Side-chain swaps in a nanobody against an EthD domain protein

The target is an EthD domain-containing protein from Actinomycetes.

Target sequence: MHDLYVLYNQPQDRESFDRHYTSKHIPLVRQLPLLQDFTWGKVAADAPDAHYLVARLTYASKADADNSLASVAGRASVQDLENFAQAGATVLNVPRERQE

Starting nanobody, numbered sequentially along the chain: EVQLVESGGGLVQPGGSLRLSCAASGFSFARIASIGWVRRAPGKGEELVAYIHPLFSLTDYADSVKGRFTISADISKNTAYLQMNSLRVEDTAVYYCAKIRLGDIGSATHWGQGTLVTVSS

Folding the sequences together gives this model.
Amino acid sequence: MHDLYVLYNQPQDRESFDRHYTSKHIPLVRQLPLLQDFTWGKVAADAPDAHYLVARLTYASKADADNSLASVAGRASVQDLENFAQAGATVLNVPRERQE
Amino acid sequence: EVQLVESGGGLVQPGGSLRLSCAASGFSFARIASIGWVRRAPGKGEELVAYIHPLFSLTDYADSVKGRFTISADISKNTAYLQMNSLRVEDTAVYYCAKIRLGDIGSATHWGQGTLVTVSS
Repeated sequence: MHDLYVLYNQPQDRESFDRHYTSKHIPLVRQLPLLQDFTWGKVAADAPDAHYLVARLTYASKADADNSLASVAGRASVQDLENFAQAGATVLNVPRERQE
Repeated sequence: EVQLVESGGGLVQPGGSLRLSCAASGFSFARIASIGWVRRAPGKGEELVAYIHPLFSLTDYADSVKGRFTISADISKNTAYLQMNSLRVEDTAVYYCAKIRLGDIGSATHWGQGTLVTVSS
């Protein structure tokens, strides 16, 4: 299993971010090929340097994640970040470990 | 002010290699951005040869350069690179770095001054 994490920085306008993420971005992400699971949540900390929202996209492998992002749907999802994530993001690729 | 400064061009023999650099200022690769390399050869229009979205390392290449050119980025240095291997005479062009939307040369907002690559025996 391979997880792609997107850690969004604090937006200048949280309401605008939330509106676009929910109504426009999430539907694009759900069209990603090879995606096995997609979850997201707002970070509970309220510090100005804390991340605002964390998304996790789960794939069977790193190769599947790469192929997904290179697809038409993947490119559309990455391009859509310009519409709401102007404050930036960090992207992490995590080969998932399991207990036992 | 957004600026893009290309370097690394020069004269090279067929089969040789060059590495182009594009140093960016006035915006950060740690934000949402795409960087492309565009070339203009004498008597030809512009060709988007490669682009990268640095945050996702999402890349694509023109068919004419696939397997020979590699685009990369160093976010900490705010610099993109184009490694050009197995160069051919037809690769002779002025190479420009541009800030663009992913894969869309028509959306370029800022251009560098260009660096000349000459491939000749």

All structures and outcomes here are computed predictions, and none has been checked by experiment.

Mutant 1. The starting nanobody is the reference until a mutant surpasses it. Its Ala30 and Arg31 graze the target loop around Gly88, Leu58 rests on target Leu69, Ala70 and Val78, and Leu102 on target Arg75 and Val78. What follows from arginine in place of Ala30, glutamate in place of Arg31, isoleucine in place of Leu58 and proline in place of Leu102? Prediction: The mutant is far inferior by the score. No reliable binding pose emerges, so the contacts cannot show which swap is responsible.

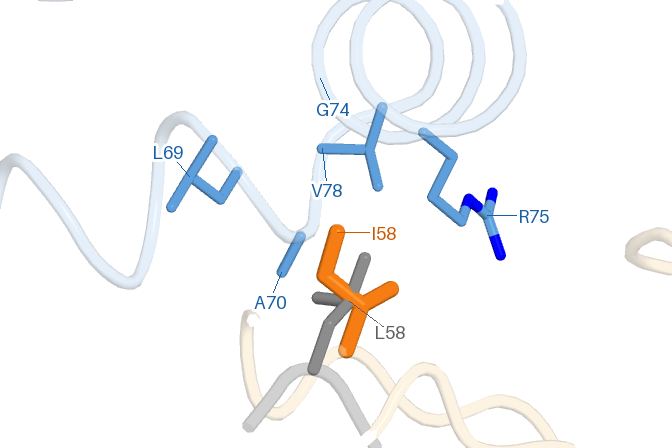
Isoleucine in place of Leu58 near target Leu69, Ala70 and Val78, with the old side chain gray, the new one orange and target residues blue. These views use one predicted model apiece and draw its polar contacts as dashes; the text counts only contacts that most of the models share.

Mutant 2. Binder Ile32 lies against target Leu81, Glu82 and Ala85, His53 touches target Val78, Leu55 skims target Ala89 and Val91, and Arg101 forms a salt bridge with target Glu82. How does the binder fare with lysine in place of Ile32, valine in place of His53, isoleucine in place of Leu55 and threonine in place of Arg101? Prediction: It underperforms badly in silico and cannot be placed with confidence. Losing the salt bridge and putting a charge beside target Leu81 may both contribute.

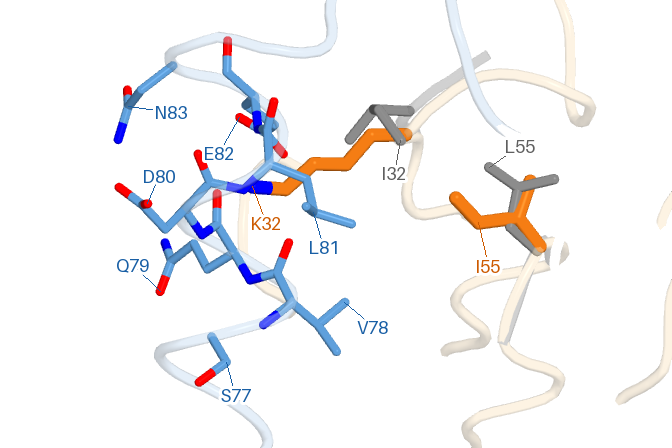
Lysine in place of Ile32 and isoleucine in place of Leu55, overlaid on the reference pose near target Val78, Leu81 and Glu82.

Mutant 3. Binder Leu55, in CDR2, only brushes target Ala89 and Val91. What does arginine in place of Leu55 do alone? Prediction: The swap is predicted to destabilize the complex severely, and the pose becomes uncertain. A long, charged side chain probably suits this nonpolar stretch of strand poorly, so even a light contact can restrict what a position accepts.

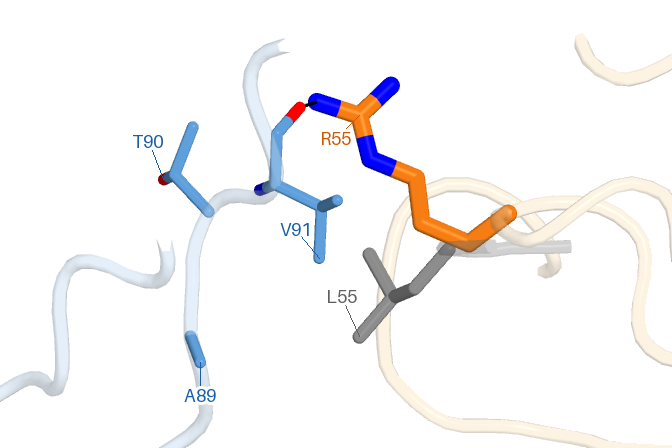
Arginine in place of Leu55, beside target Ala89, Thr90 and Val91.

Mutant 4. Binder Leu58 sits against the helical target residues Leu69, Ala70 and Val78. What is the effect of valine in place of Leu58? Prediction: This mutant is expected to be a weaker binder. There is no dependable pose to inspect, but valine is a carbon shorter and may fall short of the hydrophobic patch that leucine reaches.

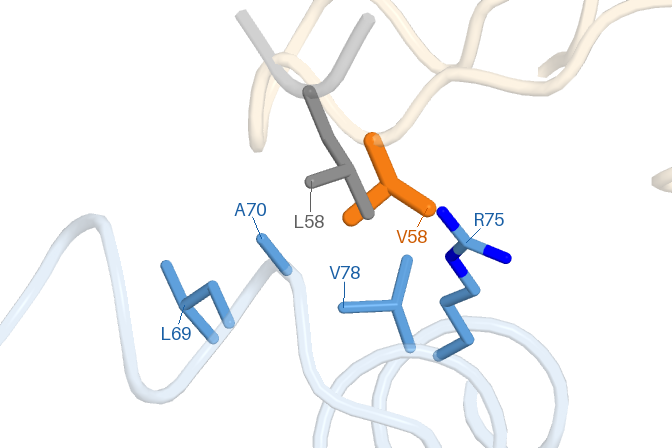
Valine in place of Leu58, with target Leu69, Ala70, Arg75 and Val78.

Mutant 5. Binder Tyr51 hydrogen-bonds to target Arg75, and Leu102 leans on target Arg75 and Val78, while binder Arg31 and Leu55 lightly touch the target around Gly88 and Ala89. What happens with tyrosine in place of Arg31, aspartate in place of Tyr51, valine in place of Leu55 and valine in place of Leu102? Prediction: The combination is inferior by the score, and its placement is unresolved. Shorter side chains around target Arg75 may give up useful contact, though no swap is isolated.

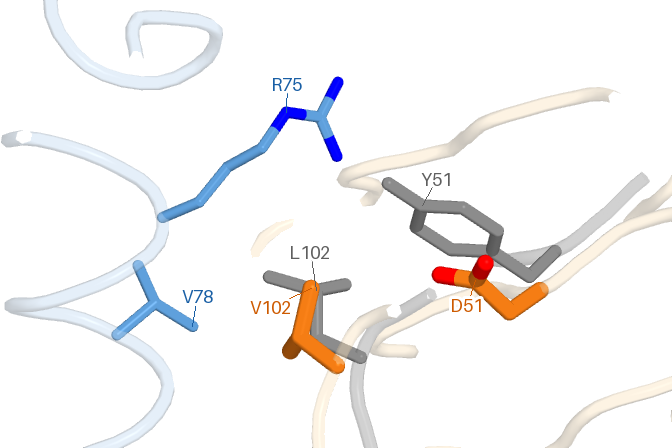
Valine in place of Leu102 and aspartate in place of Tyr51, near target Arg75 and Val78.

Mutant 6. Binder Phe56 nestles among target Val6, Val78, Leu81 and Val91. Binder His53 and Leu102 also meet target Val78, and Arg101 pairs with target Glu82. What comes of leucine in place of His53, arginine in place of Phe56, asparagine in place of Arg101 and isoleucine in place of Leu102? Prediction: A much weaker binder is expected, with no trustworthy pose. Forcing arginine into a hydrophobic pocket is a likely cause, but the other swaps may share the blame.

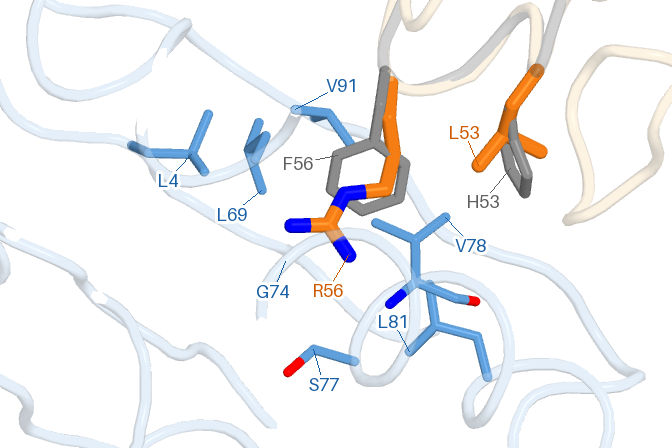
Arginine in place of Phe56 and leucine in place of His53, overlaid on the reference pose near target Val78, Leu81 and Val91.

Mutant 7. Binder Ile32 and Arg101 both contact target Glu82, Leu55 grazes target Ala89 and Val91, and Leu58 covers target Leu69, Ala70 and Val78. How does the complex respond to leucine in place of Ile32, phenylalanine in place of both Leu55 and Leu58, and asparagine in place of Arg101? Prediction: These swaps are predicted to destabilize it greatly. No clear pose results, so crowding by the new rings and loss of the salt bridge are only possible explanations.

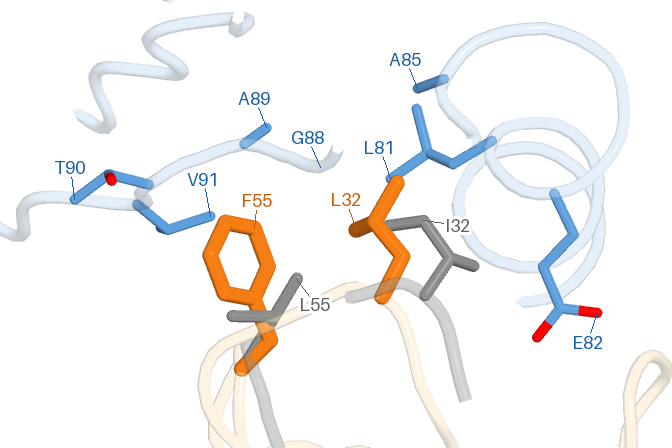
Leucine in place of Ile32 and phenylalanine in place of Leu55, with target Leu81, Glu82, Ala85, Ala89 and Val91.

Mutant 8. Binder His53 rests against target Val78. What changes with asparagine in place of His53? Prediction: The mutant is about level by the score, and the swap is not kept. Asn53 still touches target Val78. Binder Arg31 gains contact with target Gly88 and Arg101 hydrogen-bonds to target Asn83, while Leu58 loses target Leu69. The histidine ring appears dispensable when another compact polar side chain fills in.

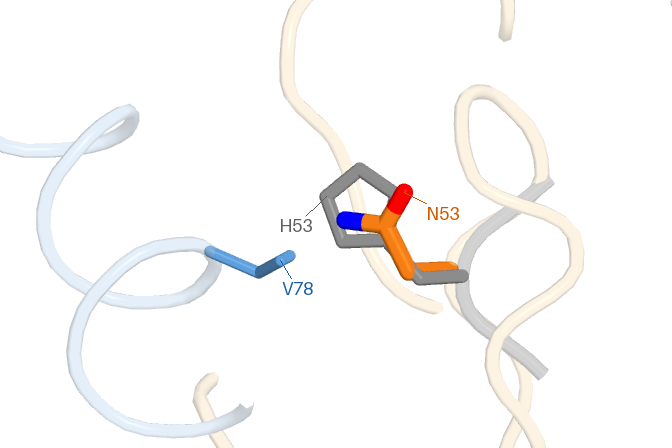
Asparagine in place of His53, next to target Val78.

Mutant 9. The ring of binder Phe56 contacts target Val6, Val78, Leu81 and Val91. What does asparagine in place of Phe56 do by itself? Prediction: The mutant underperforms by a wide margin in silico and has no settled pose. A small polar amide presumably leaves the pocket underfilled and finds no hydrogen-bond partner among these side chains.

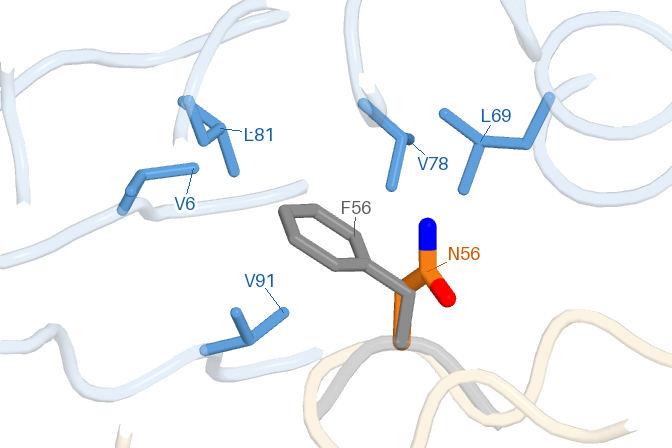
Asparagine in place of Phe56, overlaid on the reference pose among target Val6, Leu69, Val78, Leu81 and Val91.

Mutant 10. Binder Leu58 touches target Leu69, Ala70 and Val78. How does isoleucine in place of Leu58 fare as the only swap? Prediction: It is inferior by the score, and the pose is uncertain. Isoleucine matches leucine in size but, like valine, branches next to the backbone. Since both underperform, this position seems to depend on shape as well as hydrophobicity.

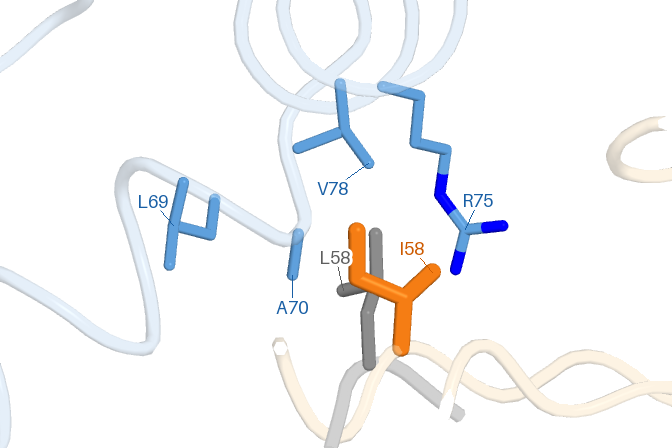
Isoleucine in place of Leu58, with target Leu69, Ala70, Arg75 and Val78.

Mutant 11. Binder Ala30 and Arg31 skim the target near Gly88, while binder Leu58 and Leu102 both lie against target Val78. What results from asparagine in place of Ala30, glutamate in place of Arg31, valine in place of Leu58 and proline in place of Leu102? Prediction: The mutant is expected to bind more weakly, and it cannot be positioned reliably. Valine at binder position 58 gives a similar setback alone, so it could account for this one.

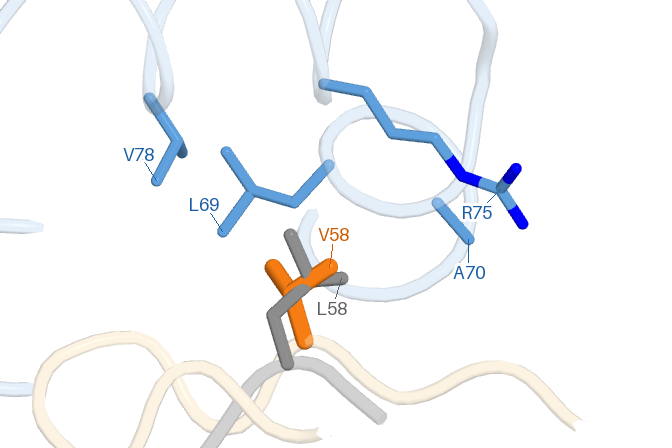
Valine in place of Leu58, near target Leu69, Ala70, Arg75 and Val78.

Mutant 12. Binder Ile32, in CDR1, lies on target Leu81, Glu82 and Ala85, where a helix gives way to a loop. What is the effect of proline in place of Ile32? Prediction: The mutant is far superior by the score and becomes the reference. Pro32 touches the same residues, and binder Ala30 gains a backbone-to-backbone hydrogen bond with target Ala89. Proline restricts backbone rotation, so it probably holds CDR1 in a shape that can pair with the target strand.

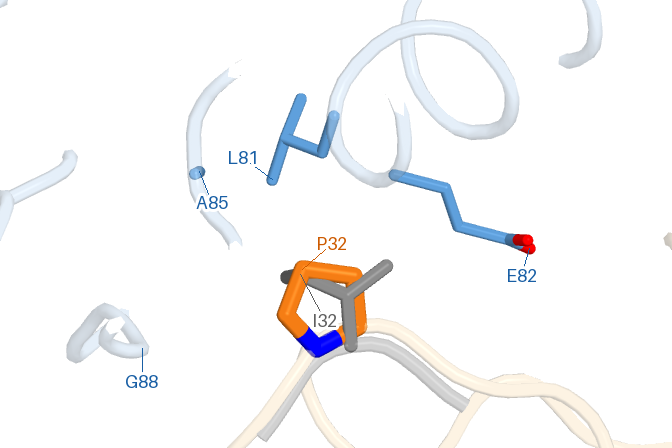
Proline in place of Ile32, with target Leu81, Glu82, Ala85 and Gly88.

Mutant 13. In the new reference, binder Ala33 makes only glancing contact with target Glu82. What does glycine in place of Ala33 do? Prediction: Performance in silico is essentially unchanged, and alanine stays. Gly33 grazes target Glu82 in the same way, which suggests that the methyl group adds little.

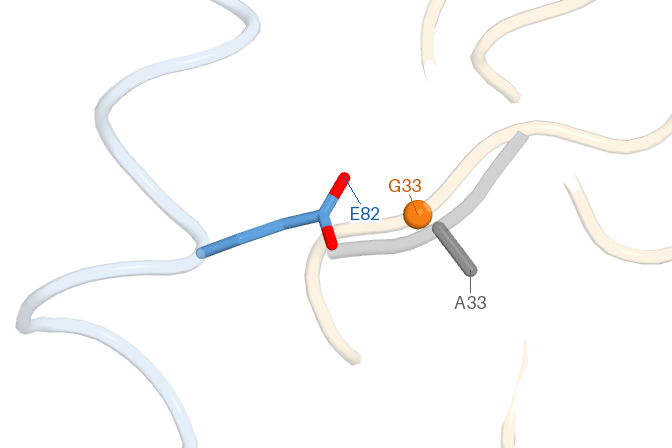
Glycine in place of Ala33, beside target Glu82.

Mutant 14. Binder Phe56 now contacts target Leu4 and Leu69 as well as Val6, Val78, Leu81 and Val91. What follows from tryptophan in place of Phe56? Prediction: The swap is predicted to destabilize the complex sharply, leaving no credible pose. The double ring is probably too bulky. Together with the asparagine result, this points to a pocket that needs a hydrophobic group of about phenylalanine's size.

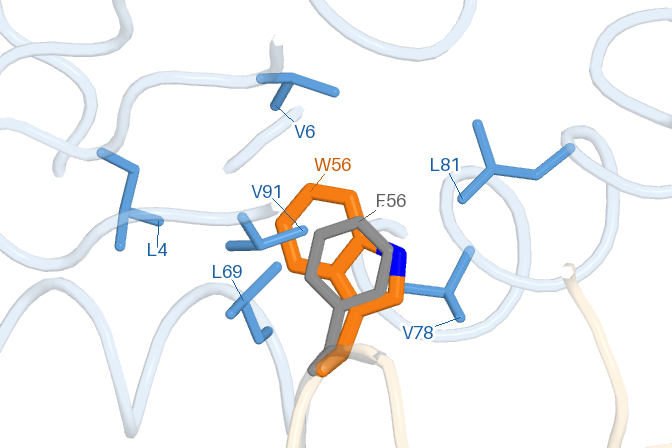
Tryptophan in place of Phe56, among target Leu4, Val6, Leu69, Val78, Leu81 and Val91.

Mutant 15. Binder Arg31 skims target Gln86 to Gly88, Leu55 rests on target Ala89, and Leu58 on target Leu69, Ala70, Arg75 and Val78. Binder Arg101 touches target Gln79 and pairs with Glu82. What happens with histidine in place of Arg31, methionine in place of Leu55, valine in place of Leu58 and glutamine in place of Arg101? Prediction: A far weaker binder is expected. His31 hydrogen-bonds to the backbone of target Gln86 and lies against Ala87 and Gly88, and Met55 adds target Val91. However, Val58 keeps only target Leu69, Gln101 trades the salt bridge for a hydrogen bond to target Gln79, and binder Tyr51 loses its bond to target Arg75. Losses on the helical surface seem to outweigh the gains elsewhere.

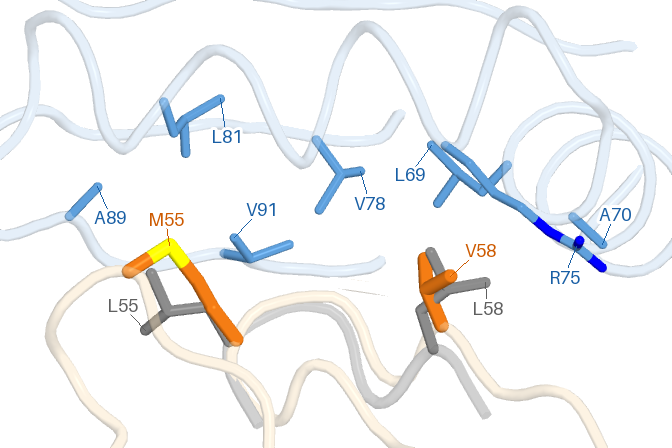
Valine in place of Leu58 and methionine in place of Leu55, with target Leu69, Ala70, Val78, Ala89 and Val91.

Mutant 16. Binder Ala30 bonds to the backbone of target Ala89, Pro32 sits on target Leu81, Glu82 and Ala85, Ala33 brushes target Glu82, and His53 meets target Val78. What comes of glutamate in place of Ala30, isoleucine in place of Pro32, phenylalanine in place of Ala33 and asparagine in place of His53? Prediction: The mutant underperforms heavily in silico. Phe33 takes over proline's patch, Ile32 has no lasting contact, and Glu30 loses the backbone bond. Asn53 keeps target Val78, and binder Arg101 gains a hydrogen bond to target Asn83. Because Asn53 alone is neutral in the starting design, the altered CDR1 is the likelier cause.

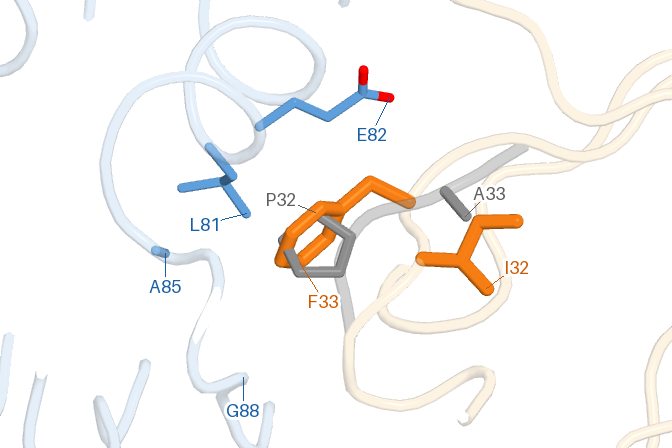
Isoleucine in place of Pro32 and phenylalanine in place of Ala33, near target Leu81, Glu82 and Ala85.

Mutant 17. Binder Arg31 grazes target Gln86 to Gly88, Tyr51 hydrogen-bonds to target Arg75, and binder Ile100 has no persistent target contact. Binder Leu102 lies on target Arg75, Val78 and Gln79, its backbone bonding to the last of these. What results from threonine in place of Arg31, histidine in place of Tyr51, leucine in place of Ile100 and glycine in place of Leu102? Prediction: This mutant outperforms the reference in silico and replaces it, with all four swaps kept. Thr31 settles against target Gly88, but His51 and Gly102 hardly reach the target, and binder Arg101 no longer packs against target Gln79. These contacts, mostly losses, do not explain the gain, and no single swap can be credited.

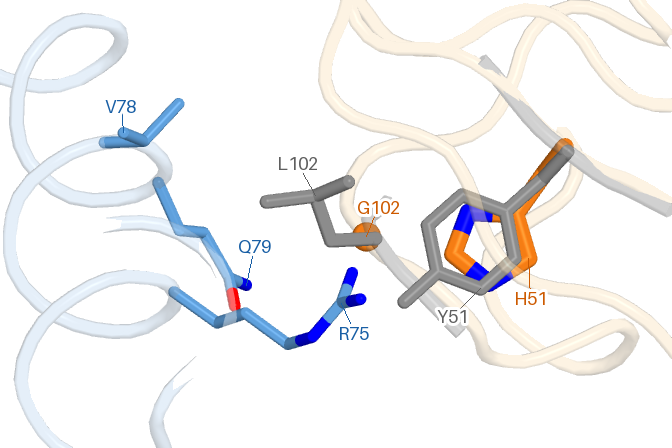
Glycine in place of Leu102 and histidine in place of Tyr51, with target Arg75, Val78 and Gln79.

Mutant 18. Binder Pro32 covers target Leu81, Glu82 and Ala85, and Leu55 touches target Ala89. The backbones of binder Thr59 and Arg101 bond to target Arg75 and Gln79 respectively, and Arg101 also leans on target Glu82. How does the binder fare with alanine in place of Pro32, asparagine in place of Leu55, serine in place of Thr59 and tyrosine in place of Arg101? Prediction: It is far inferior by the score, and the pose shifts. Ala32 now pairs with the backbone of target Ala89, and binder Ala30 with that of target Val91. Asn55 bonds to target Val91 and Asn93, Tyr101 to target Ala85, and binder Ser57 to target Lys62 and Asp66. Meanwhile Ser59 loses the bond to target Arg75, and binder Thr31 and Phe56 lose target Gly88 and Val6 respectively. The new polar contacts apparently cannot make up for the displaced fit, which the loss of proline may permit.

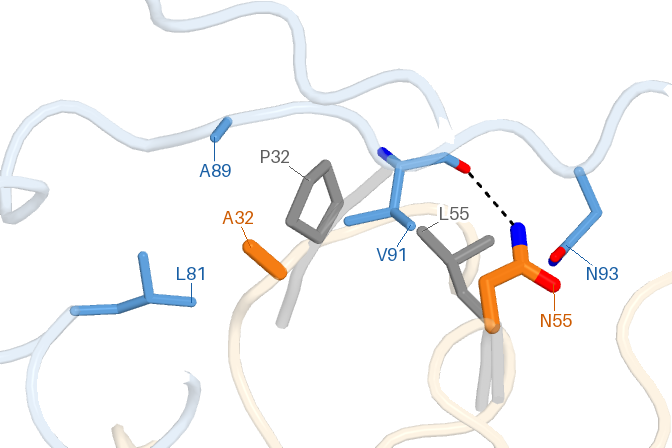
Alanine in place of Pro32 and asparagine in place of Leu55, with the reference overlaid on the mutant's pose near target Leu81, Ala89, Val91 and Asn93.

The best design overall is mutant 17, which is far superior to the start by the score and has a confidently predicted interface. It differs from the starting nanobody by Thr31, Pro32, His51, Leu100 and Gly102.

Final sequence: EVQLVESGGGLVQPGGSLRLSCAASGFSFATPASIGWVRRAPGKGEELVAHIHPLFSLTDYADSVKGRFTISADISKNTAYLQMNSLRVEDTAVYYCAKLRGGDIGSATHWGQGTLVTVSS

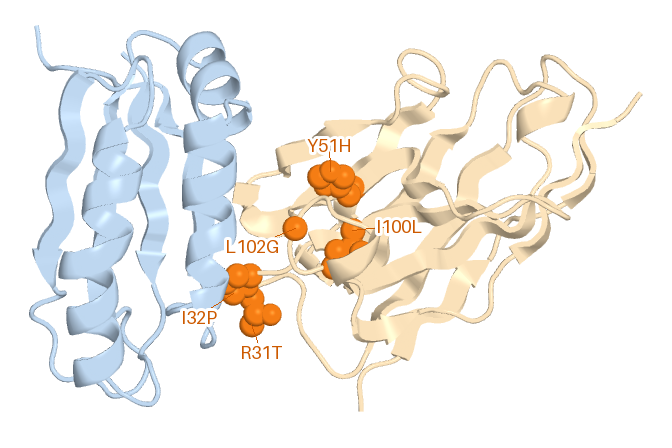
The whole final complex, with the target pale blue, the binder pale orange and the side chains that differ from the start as orange spheres.

The predictions favor a closely fitted hydrophobic core in CDR2. Phenylalanine at binder position 56 fills the pocket of target Leu4, Val6, Leu69, Val78, Leu81 and Val91. Leucine at 58 spans target Leu69, Ala70, Arg75 and Val78, and leucine at 55 covers target Ala89. In CDR1 they favor proline at 32, which rests on target Leu81, Glu82 and Ala85 and appears to set up the backbone bond between binder Ala30 and target Ala89.

Other binder positions look more forgiving: 53 accepts histidine or asparagine, 33 accepts alanine or glycine, and 31, 51, 100 and 102 can change together. Binder Thr59 and Asp60 contact target Arg75, and binder Arg101 meets target Gln79 and Glu82. Keeping that arginine seems prudent, although it is only ever replaced alongside other swaps. The predictions argue against a small polar residue or a larger ring at binder position 56, valine or isoleucine at 58, and arginine at 55.